# Reshaping an antibody Fv against intracellular protease 1

A tryptophan in a helix near the C-terminus marks the site considered here on intracellular protease 1 from Methanomassiliicoccales. The binder is an antibody Fv with heavy (VH) and light (VL) domains, numbered sequentially along each chain. Every structure and binding effect below comes from a model, and nothing has been assayed.

Target: MDGEARILYLLYDGYAGFELVFVANNLANFNTATVGFGRQPCRSLENLRTVVDMDVEDIDPSKIDLLVIPGGHPSEIVKDPSLGNKVHAFLGKVREIDRRGGKLAAICGGPQWLALAGVLKGRRCTYSLERPGPEFEGAAFTGEYLTVDRNIITAQGQAYAEFAVEMGRQTGVYSREEDAQSDLDWLRDRKRDRC

Starting Fv: VH: EVQLVESGPALVKPTQTLTLTCSFSGFSMSDKKSIFSWIRQPPGKALEWLALINFRAFKVYITYSSSLKTRLTISKDTSKSQVVLTMTNMDPVDTATYYCARPDKQLMFYPRGFALWGRGTLVTVSS VL: QPVLTQPPSASGTPGQRVTISCSGSSSDIESIYVSWYQQVPGTAPKLLIYGNDERPSGVPDRFSGSKSATSASLAISGLQSEDEADYYCAASDKSLGNPMVFGGGTKLTVL

Modelled complex:
Amino acid sequence: MDGEARILYLLYDGYAGFELVFVANNLANFNTATVGFGRQPCRSLENLRTVVDMDVEDIDPSKIDLLVIPGGHPSEIVKDPSLGNKVHAFLGKVREIDRRGGKLAAICGGPQWLALAGVLKGRRCTYSLERPGPEFEGAAFTGEYLTVDRNIITAQGQAYAEFAVEMGRQTGVYSREEDAQSDLDWLRDRKRDRC
Amino acid sequence: EVQLVESGPALVKPTQTLTLTCSFSGFSMSDKKSIFSWIRQPPGKALEWLALINFRAFKVYITYSSSLKTRLTISKDTSKSQVVLTMTNMDPVDTATYYCARPDKQLMFYPRGFALWGRGTLVTVSS
Amino acid sequence: QPVLTQPPSASGTPGQRVTISCSGSSSDIESIYVSWYQQVPGTAPKLLIYGNDERPSGVPDRFSGSKSATSASLAISGLQSEDEADYYCAASDKSLGNPMVFGGGTKLTVL
């Protein structure tokens, strides 16, 4: 039916909200939804409460074009035994999105979710984790601010602007590459708009 | 229900400036961050793309048909829910039905097509 | 800007399958997305196919699109009298300079 979300934002307690809001700016006119481990509101790292539209268990991976995963501390969610079934379901959804060629984008500590799903094996990626665990075995850490490897997009947390502009590239927001670069320059430079 | 409606003069004299307005309604606040295009069709002839204004990105980007760019100006006033096209130095060959169009949210990527069109407005350029 | 070429006309009888082609220069179309529009005389164009082969909600599955390296095609199976219309291909590619280029159109007659 028209209006079904094809772009999802993962929310979980302690997620880094600043890493999502610039992405949301570029994707605002698409059908998007927030997903969480349960439908209760999530509290961001910045102490903002956000609505969760749907439970991760209800994701239909055959309909998802892009899943956006913010930073935070995934281990705090994984270690909560009351969330074990939901975590297991979510990782299965990530694997199926990957298998079908759907886009998976993760920033800062968010790539840990992709690693836990096993979708980073044989992939180039970047992240902001001091001690990546064994879930990252088989992944090639690039150290770049942002890495695109086929359907998988990863970024370091300080690259929030580059990440947001890349989401615009991946979804067709920009007609020309020079427009994408102009957006990035605007976000990073102190130059005023001249219209 | 989402709608686009073109309005403007039905008759314009040669050399005059044409101003067309596309009014949109039934849109959410997030639809202020969309893409709009103007396309024309001379009677019995093919569709011709004219101009695009992109409010989806962080900045506003405007692109004009390369053959007509010196004659065209496009702007958007989101507070009035309107997109405006101005075309200078009108000539009888510019007689056409003028359409505004935009993508639908279900058609997620701009290059994949314009699903939503206005009804069109016929502009005749004659004495 | 005549980048896309379509036959000016096509015809078929009810129940038949008709194909309408859309071609550019030898390699122009390989890296771009093609869309198709139906236009009944006196009305605005209607999007039939986007992304080379995808149908928007509400378009019957007897309309299908395909693309090769040098051309794109719209196929209409189970032809019906209401399919009599003009059909336009359109392409969009960051390298083309214009966000949208239309073909010259094909008038389909249902005999």

That tryptophan is target W186. Binder residues carry a VH or VL label, and the rest belong to the target. Each step edits the incumbent, the best design so far.

## 1. VH S34N

VH S34, in CDR-H1, only grazes target N29. The binder bearing S34N is predicted to stick far worse than the incumbent. No reliable pose emerges, perhaps because the larger amide does not fit beside N29, and serine stays.

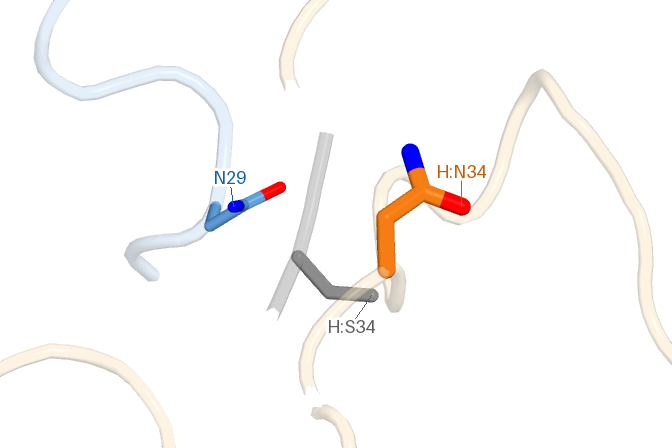
VH S34N beside target N29, with the old side chain gray, the new one orange and the target blue. These views use one predicted model apiece and draw its polar contacts as dashes; some don't hold up in repeat predictions, and the text doesn't count them.

## 2. VH R56S, M108R and Y110N with VL S31D

In CDR-H2, VH R56 hydrogen-bonds to N29 and rests against F30 and V173. In CDR-H3, VH M108 lies on I7, F30 and D65, while VH Y110 brushes G172 and S175. VL S31 has no lasting contact. The computed verdict is a gain, and this becomes the incumbent.

VH R108 forms a salt bridge with D65, despite lying near the positive R6. VH N110 bonds backbone to backbone with T171, and VH F109 settles against I7, D65 and K103. VH S56 barely reaches the target, VL D31 stays clear, and VH S30 and D31 lose their bonds to N29. Better seating of CDR-H3 may explain the gain, but no single edit can be credited.

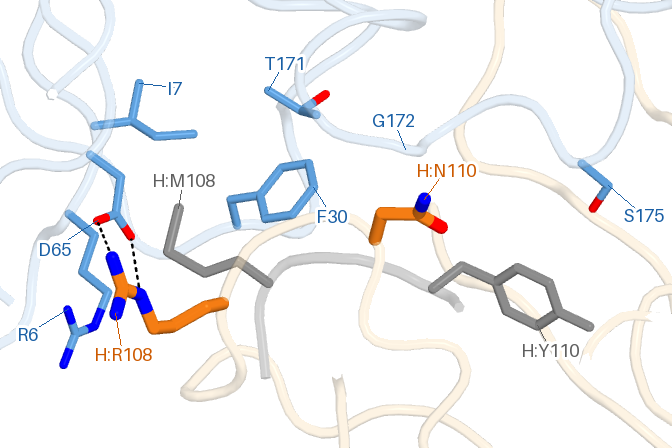
VH M108R and Y110N among target R6, I7, F30, D65, T171 and G172.

## 3. VH A57R

VH A57, in CDR-H2, sits against Y174. With arginine here, predicted affinity worsens sharply and the edit is dropped. The model finds no dependable pose, which suggests that a long, charged side chain cannot replace a methyl group in this space.

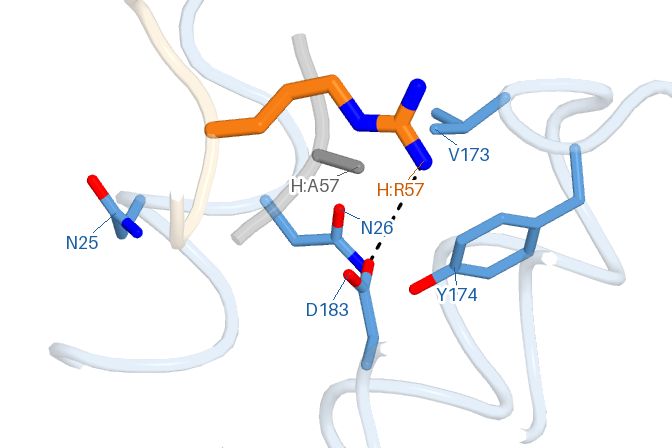
VH A57R near target N25, N26, V173, Y174 and D183.

## 4. VH K59N with VL G97Y

VH K59 hydrogen-bonds to S182, bonds through its backbone to D183 and leans on W186. VL G97, in CDR-L3, grazes R176. The modelled hold is about the same, so the incumbent stands.

VH N59 keeps the backbone bond and W186 contact, trading S182 for a further bond to D183. VL Y97 reaches G172 and V173. Lysine appears replaceable, although the edits could offset each other.

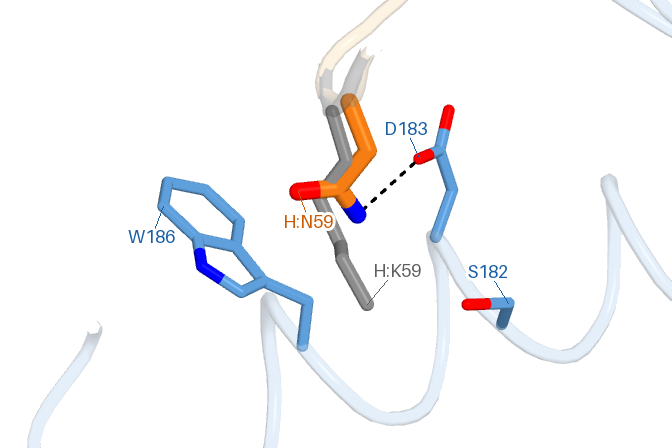
VH K59N with target S182, D183 and W186.

## 5. VH N110D

VH N110 makes its backbone bond to T171 and rests on G172. The N110D variant shows poorer predicted binding and is set aside. Aspartate loses steady contact with the target, although VH Q106 regains a contact with D2. The two side chains are similar in shape, so the likely cost is bringing a negative charge against this surface.

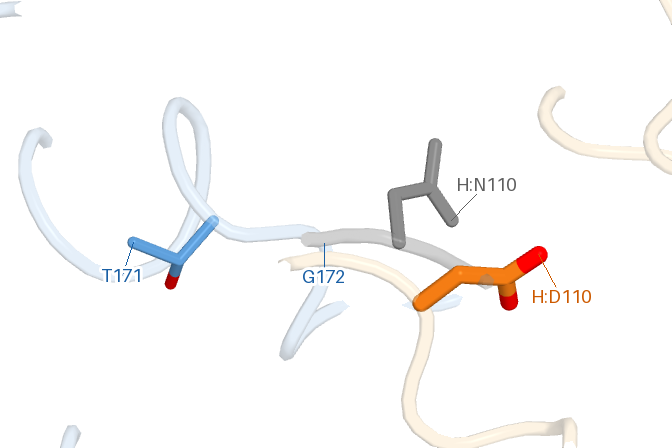
VH N110D beside target T171 and G172.

## 6. VH K33Y

VH K33, in CDR-H1, lies along N25 and A28. Judged against the incumbent, K33Y greatly diminishes predicted binding. No convincing pose remains, and lysine is kept. A rigid ring may be unable to follow the surface as a slender, flexible chain does.

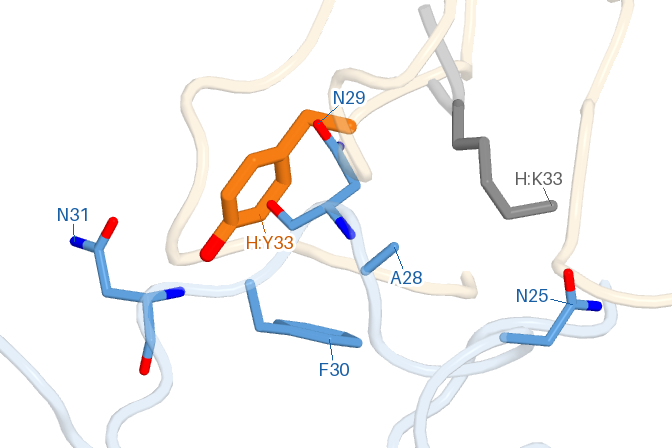
VH K33Y, overlaid on the earlier pose, with target N25, A28, N29, F30 and N31.

## 7. VH F109I

VH F109 contacts I7, D65, K103 and T171. The binder bearing F109I is predicted to stick better, and it becomes the incumbent.

Isoleucine keeps those partners, adds F30 and makes a backbone hydrogen bond to D65. VH Q106 also gains a bond to N31. The compact, branched side chain probably lets the loop sit closer while still covering the hydrophobic patch.

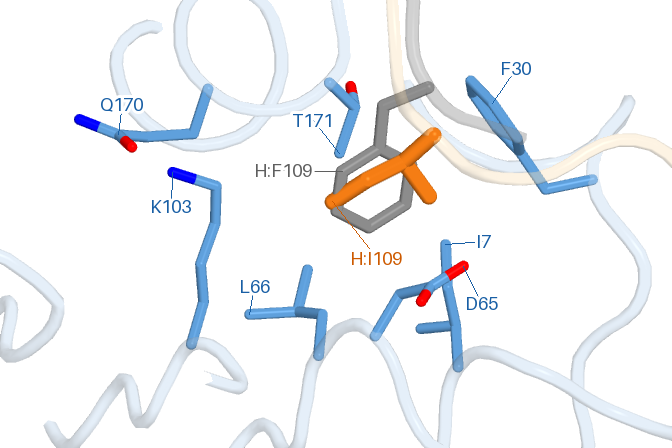
VH F109I among target I7, F30, D65, K103 and T171.

## 8. VH P103I with VL L96S

Neither VH P103 in CDR-H3 nor VL L96 in CDR-L3 steadily touches the target. The pair registers a computed gain and is carried forward.

VH I103 only brushes N29, and VL S96 remains out of contact. Hydrogen bonds actually disappear, from VH S34 and R102 to N29 and from VH Y61 to S182. The contacts do not explain this result, though a change in loop conformation might.

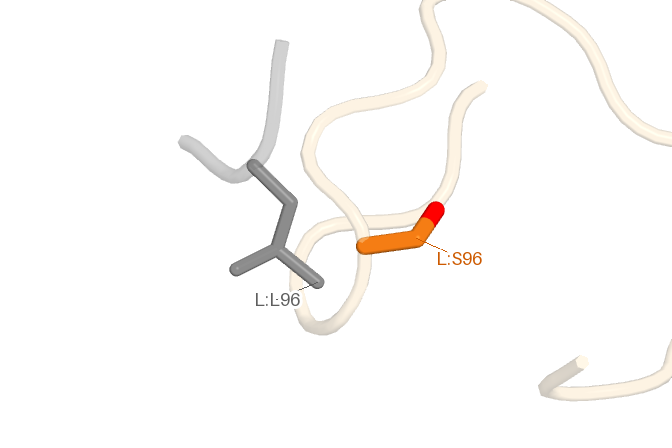
VL L96S, with the old binder overlaid on the new pose and no target residue close enough to draw.

## 9. VH M29R with VL Y33N

VH M29 in CDR-H1 and VL Y33 in CDR-L1 both lack lasting target contacts. Predicted affinity is roughly maintained, and the incumbent stays. Neither replacement engages the target, which fits the neutral result, although VH Y61 recovers its bond to S182.

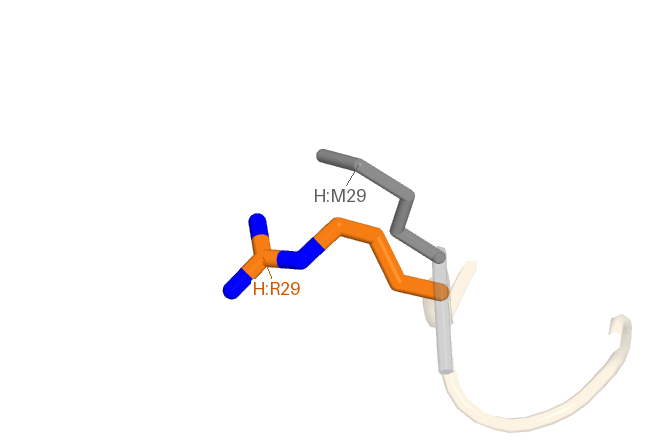
VH M29R, with no target residue close enough to draw.

## 10. VH F58P with VL S57A

VH F58, in CDR-H2, nestles among F22, N25, N26, A164, D183, W186 and L187, and its backbone bonds to D183. VL S57, in CDR-L2, grazes D2. The modelled hold becomes far looser, and both edits are discarded.

No trustworthy pose is found. Proline is the likelier cause, since it removes both the ring and the backbone NH, but it is not tested alone.

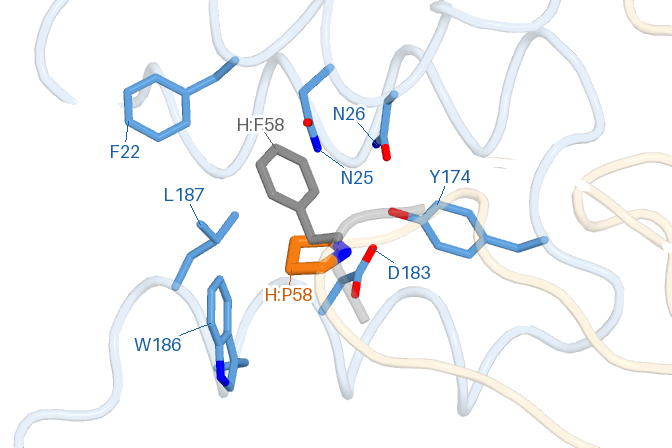
VH F58P, overlaid on the earlier pose, with target F22, N25, N26, D183, W186 and L187.

## 11. VL D28N

VL D28, in CDR-L1, makes no steady target contact. The D28N variant shows poorer predicted binding and is not kept.

Asparagine makes no contact either, yet VH R112 shifts from N29 and F30 to V173 and S175, and VH K33 loses its backbone bond to N29. The effect seems indirect, and the contacts do not reveal how it travels.

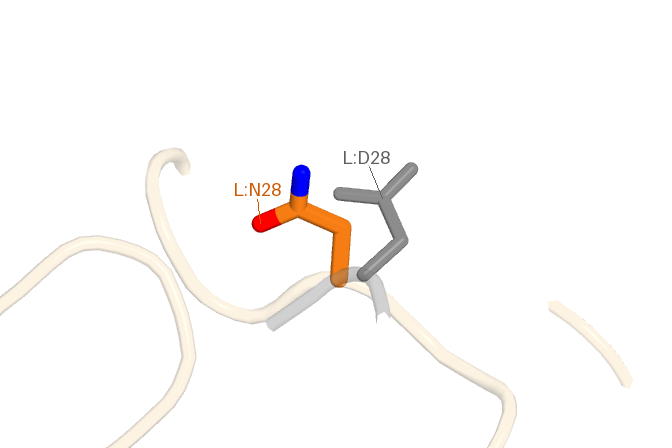
VL D28N, with no target residue close enough to draw.

## 12. VH Y61N, K105H, Q106L and I109R

VH Y61 rests on D179, S182 and D183, hydrogen-bonding to both aspartates. VH K105 lies on N29 and F30, VH Q106 bonds to the G3 backbone, and VH I109 covers the patch around I7. Against the incumbent, these edits greatly diminish predicted binding and are dropped.

The pose becomes uncertain. Losing the tyrosine ring or placing arginine on a hydrophobic patch beside K103 could each be costly, but the effects cannot be separated.

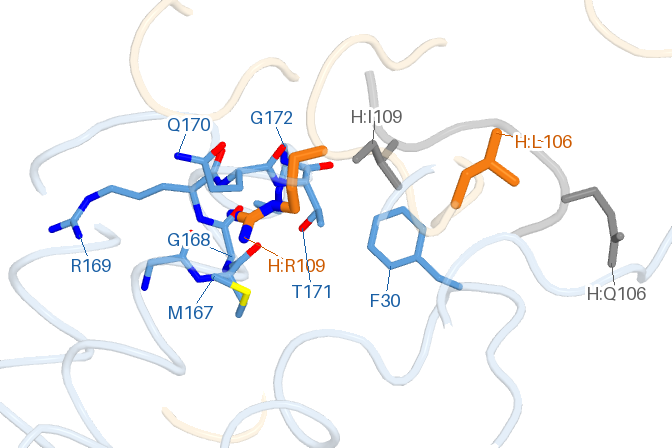
VH I109R and Q106L, overlaid on the earlier pose, with target F30, Q170, T171, G172 and V173.

## 13. VH A57I and R108M

VH A57 touches Y174, and VH R108 pairs with D65 beside R6. The binder bearing both edits is predicted to stick far worse, so the incumbent remains.

No reliable pose survives. Methionine cannot form the salt bridge, but it was compatible with the starting pose. Suspicion therefore leans toward crowding at VH 57, as in step 3.

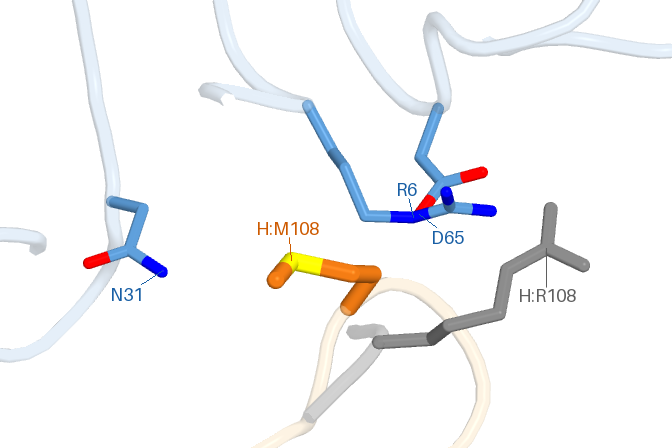
VH R108M with target R6, N31 and D65.

## 14. VH A57P, F58L, R108Y and N110H

VH A57 meets Y174, VH F58 fills the pocket by W186, VH R108 pairs with D65, and VH N110 now only grazes T171. The computed verdict is a large loss, and the edits are rejected.

Again the model cannot place the binder with confidence. Proline may distort CDR-H2, leucine may underfill the pocket, and tyrosine gives up the salt bridge, but none is isolated.

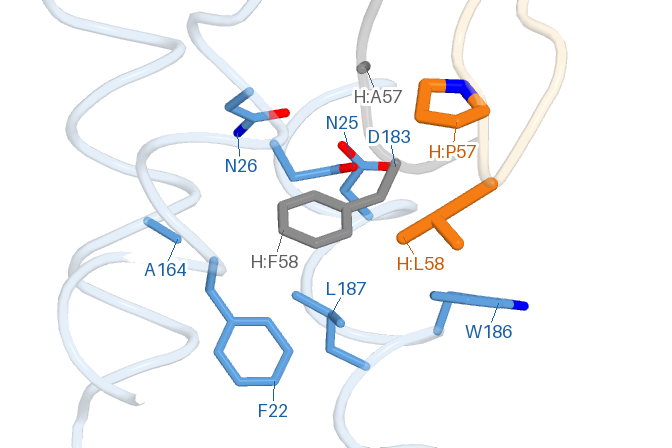
VH F58L and A57P, overlaid on the earlier pose, with target F22, N25, N26, D183, W186 and L187.

## What this target wants

The best design is the incumbent from step 8, carrying VH R56S, P103I, M108R, F109I and Y110N with VL S31D and L96S. It is predicted to bind far better than the start, with a confidently modelled interface.

Final Fv: VH: EVQLVESGPALVKPTQTLTLTCSFSGFSMSDKKSIFSWIRQPPGKALEWLALINFSAFKVYITYSSSLKTRLTISKDTSKSQVVLTMTNMDPVDTATYYCARIDKQLRINPRGFALWGRGTLVTVSS VL: QPVLTQPPSASGTPGQRVTISCSGSSSDIEDIYVSWYQQVPGTAPKLLIYGNDERPSGVPDRFSGSKSATSASLAISGLQSEDEADYYCAASDKSSGNPMVFGGGTKLTVL

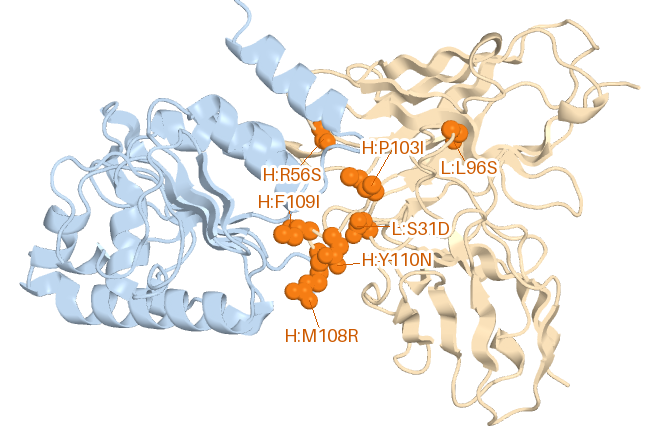
The final complex, with the target pale blue, the binder pale orange and side chains that differ from the start as orange spheres.

The predictions favor an interface carried by VH. In CDR-H2, they favor a small residue at 57 against Y174, phenylalanine at 58 in the pocket by W186, and tyrosine at 61 along D179 to D183. Position 59 appears to accept lysine or asparagine. In CDR-H3, they favor a compact hydrophobe at 109 against I7 and F30, a neutral residue at 110, and probably arginine at 108 facing D65.

Near N25 to N29, the predictions favor keeping the flexible VH K33 and small VH S34. They argue against bulk at VH 33, 34 or 57, an acid at VH 110, and neutralizing VL D28, even though it makes no steady contact with the target.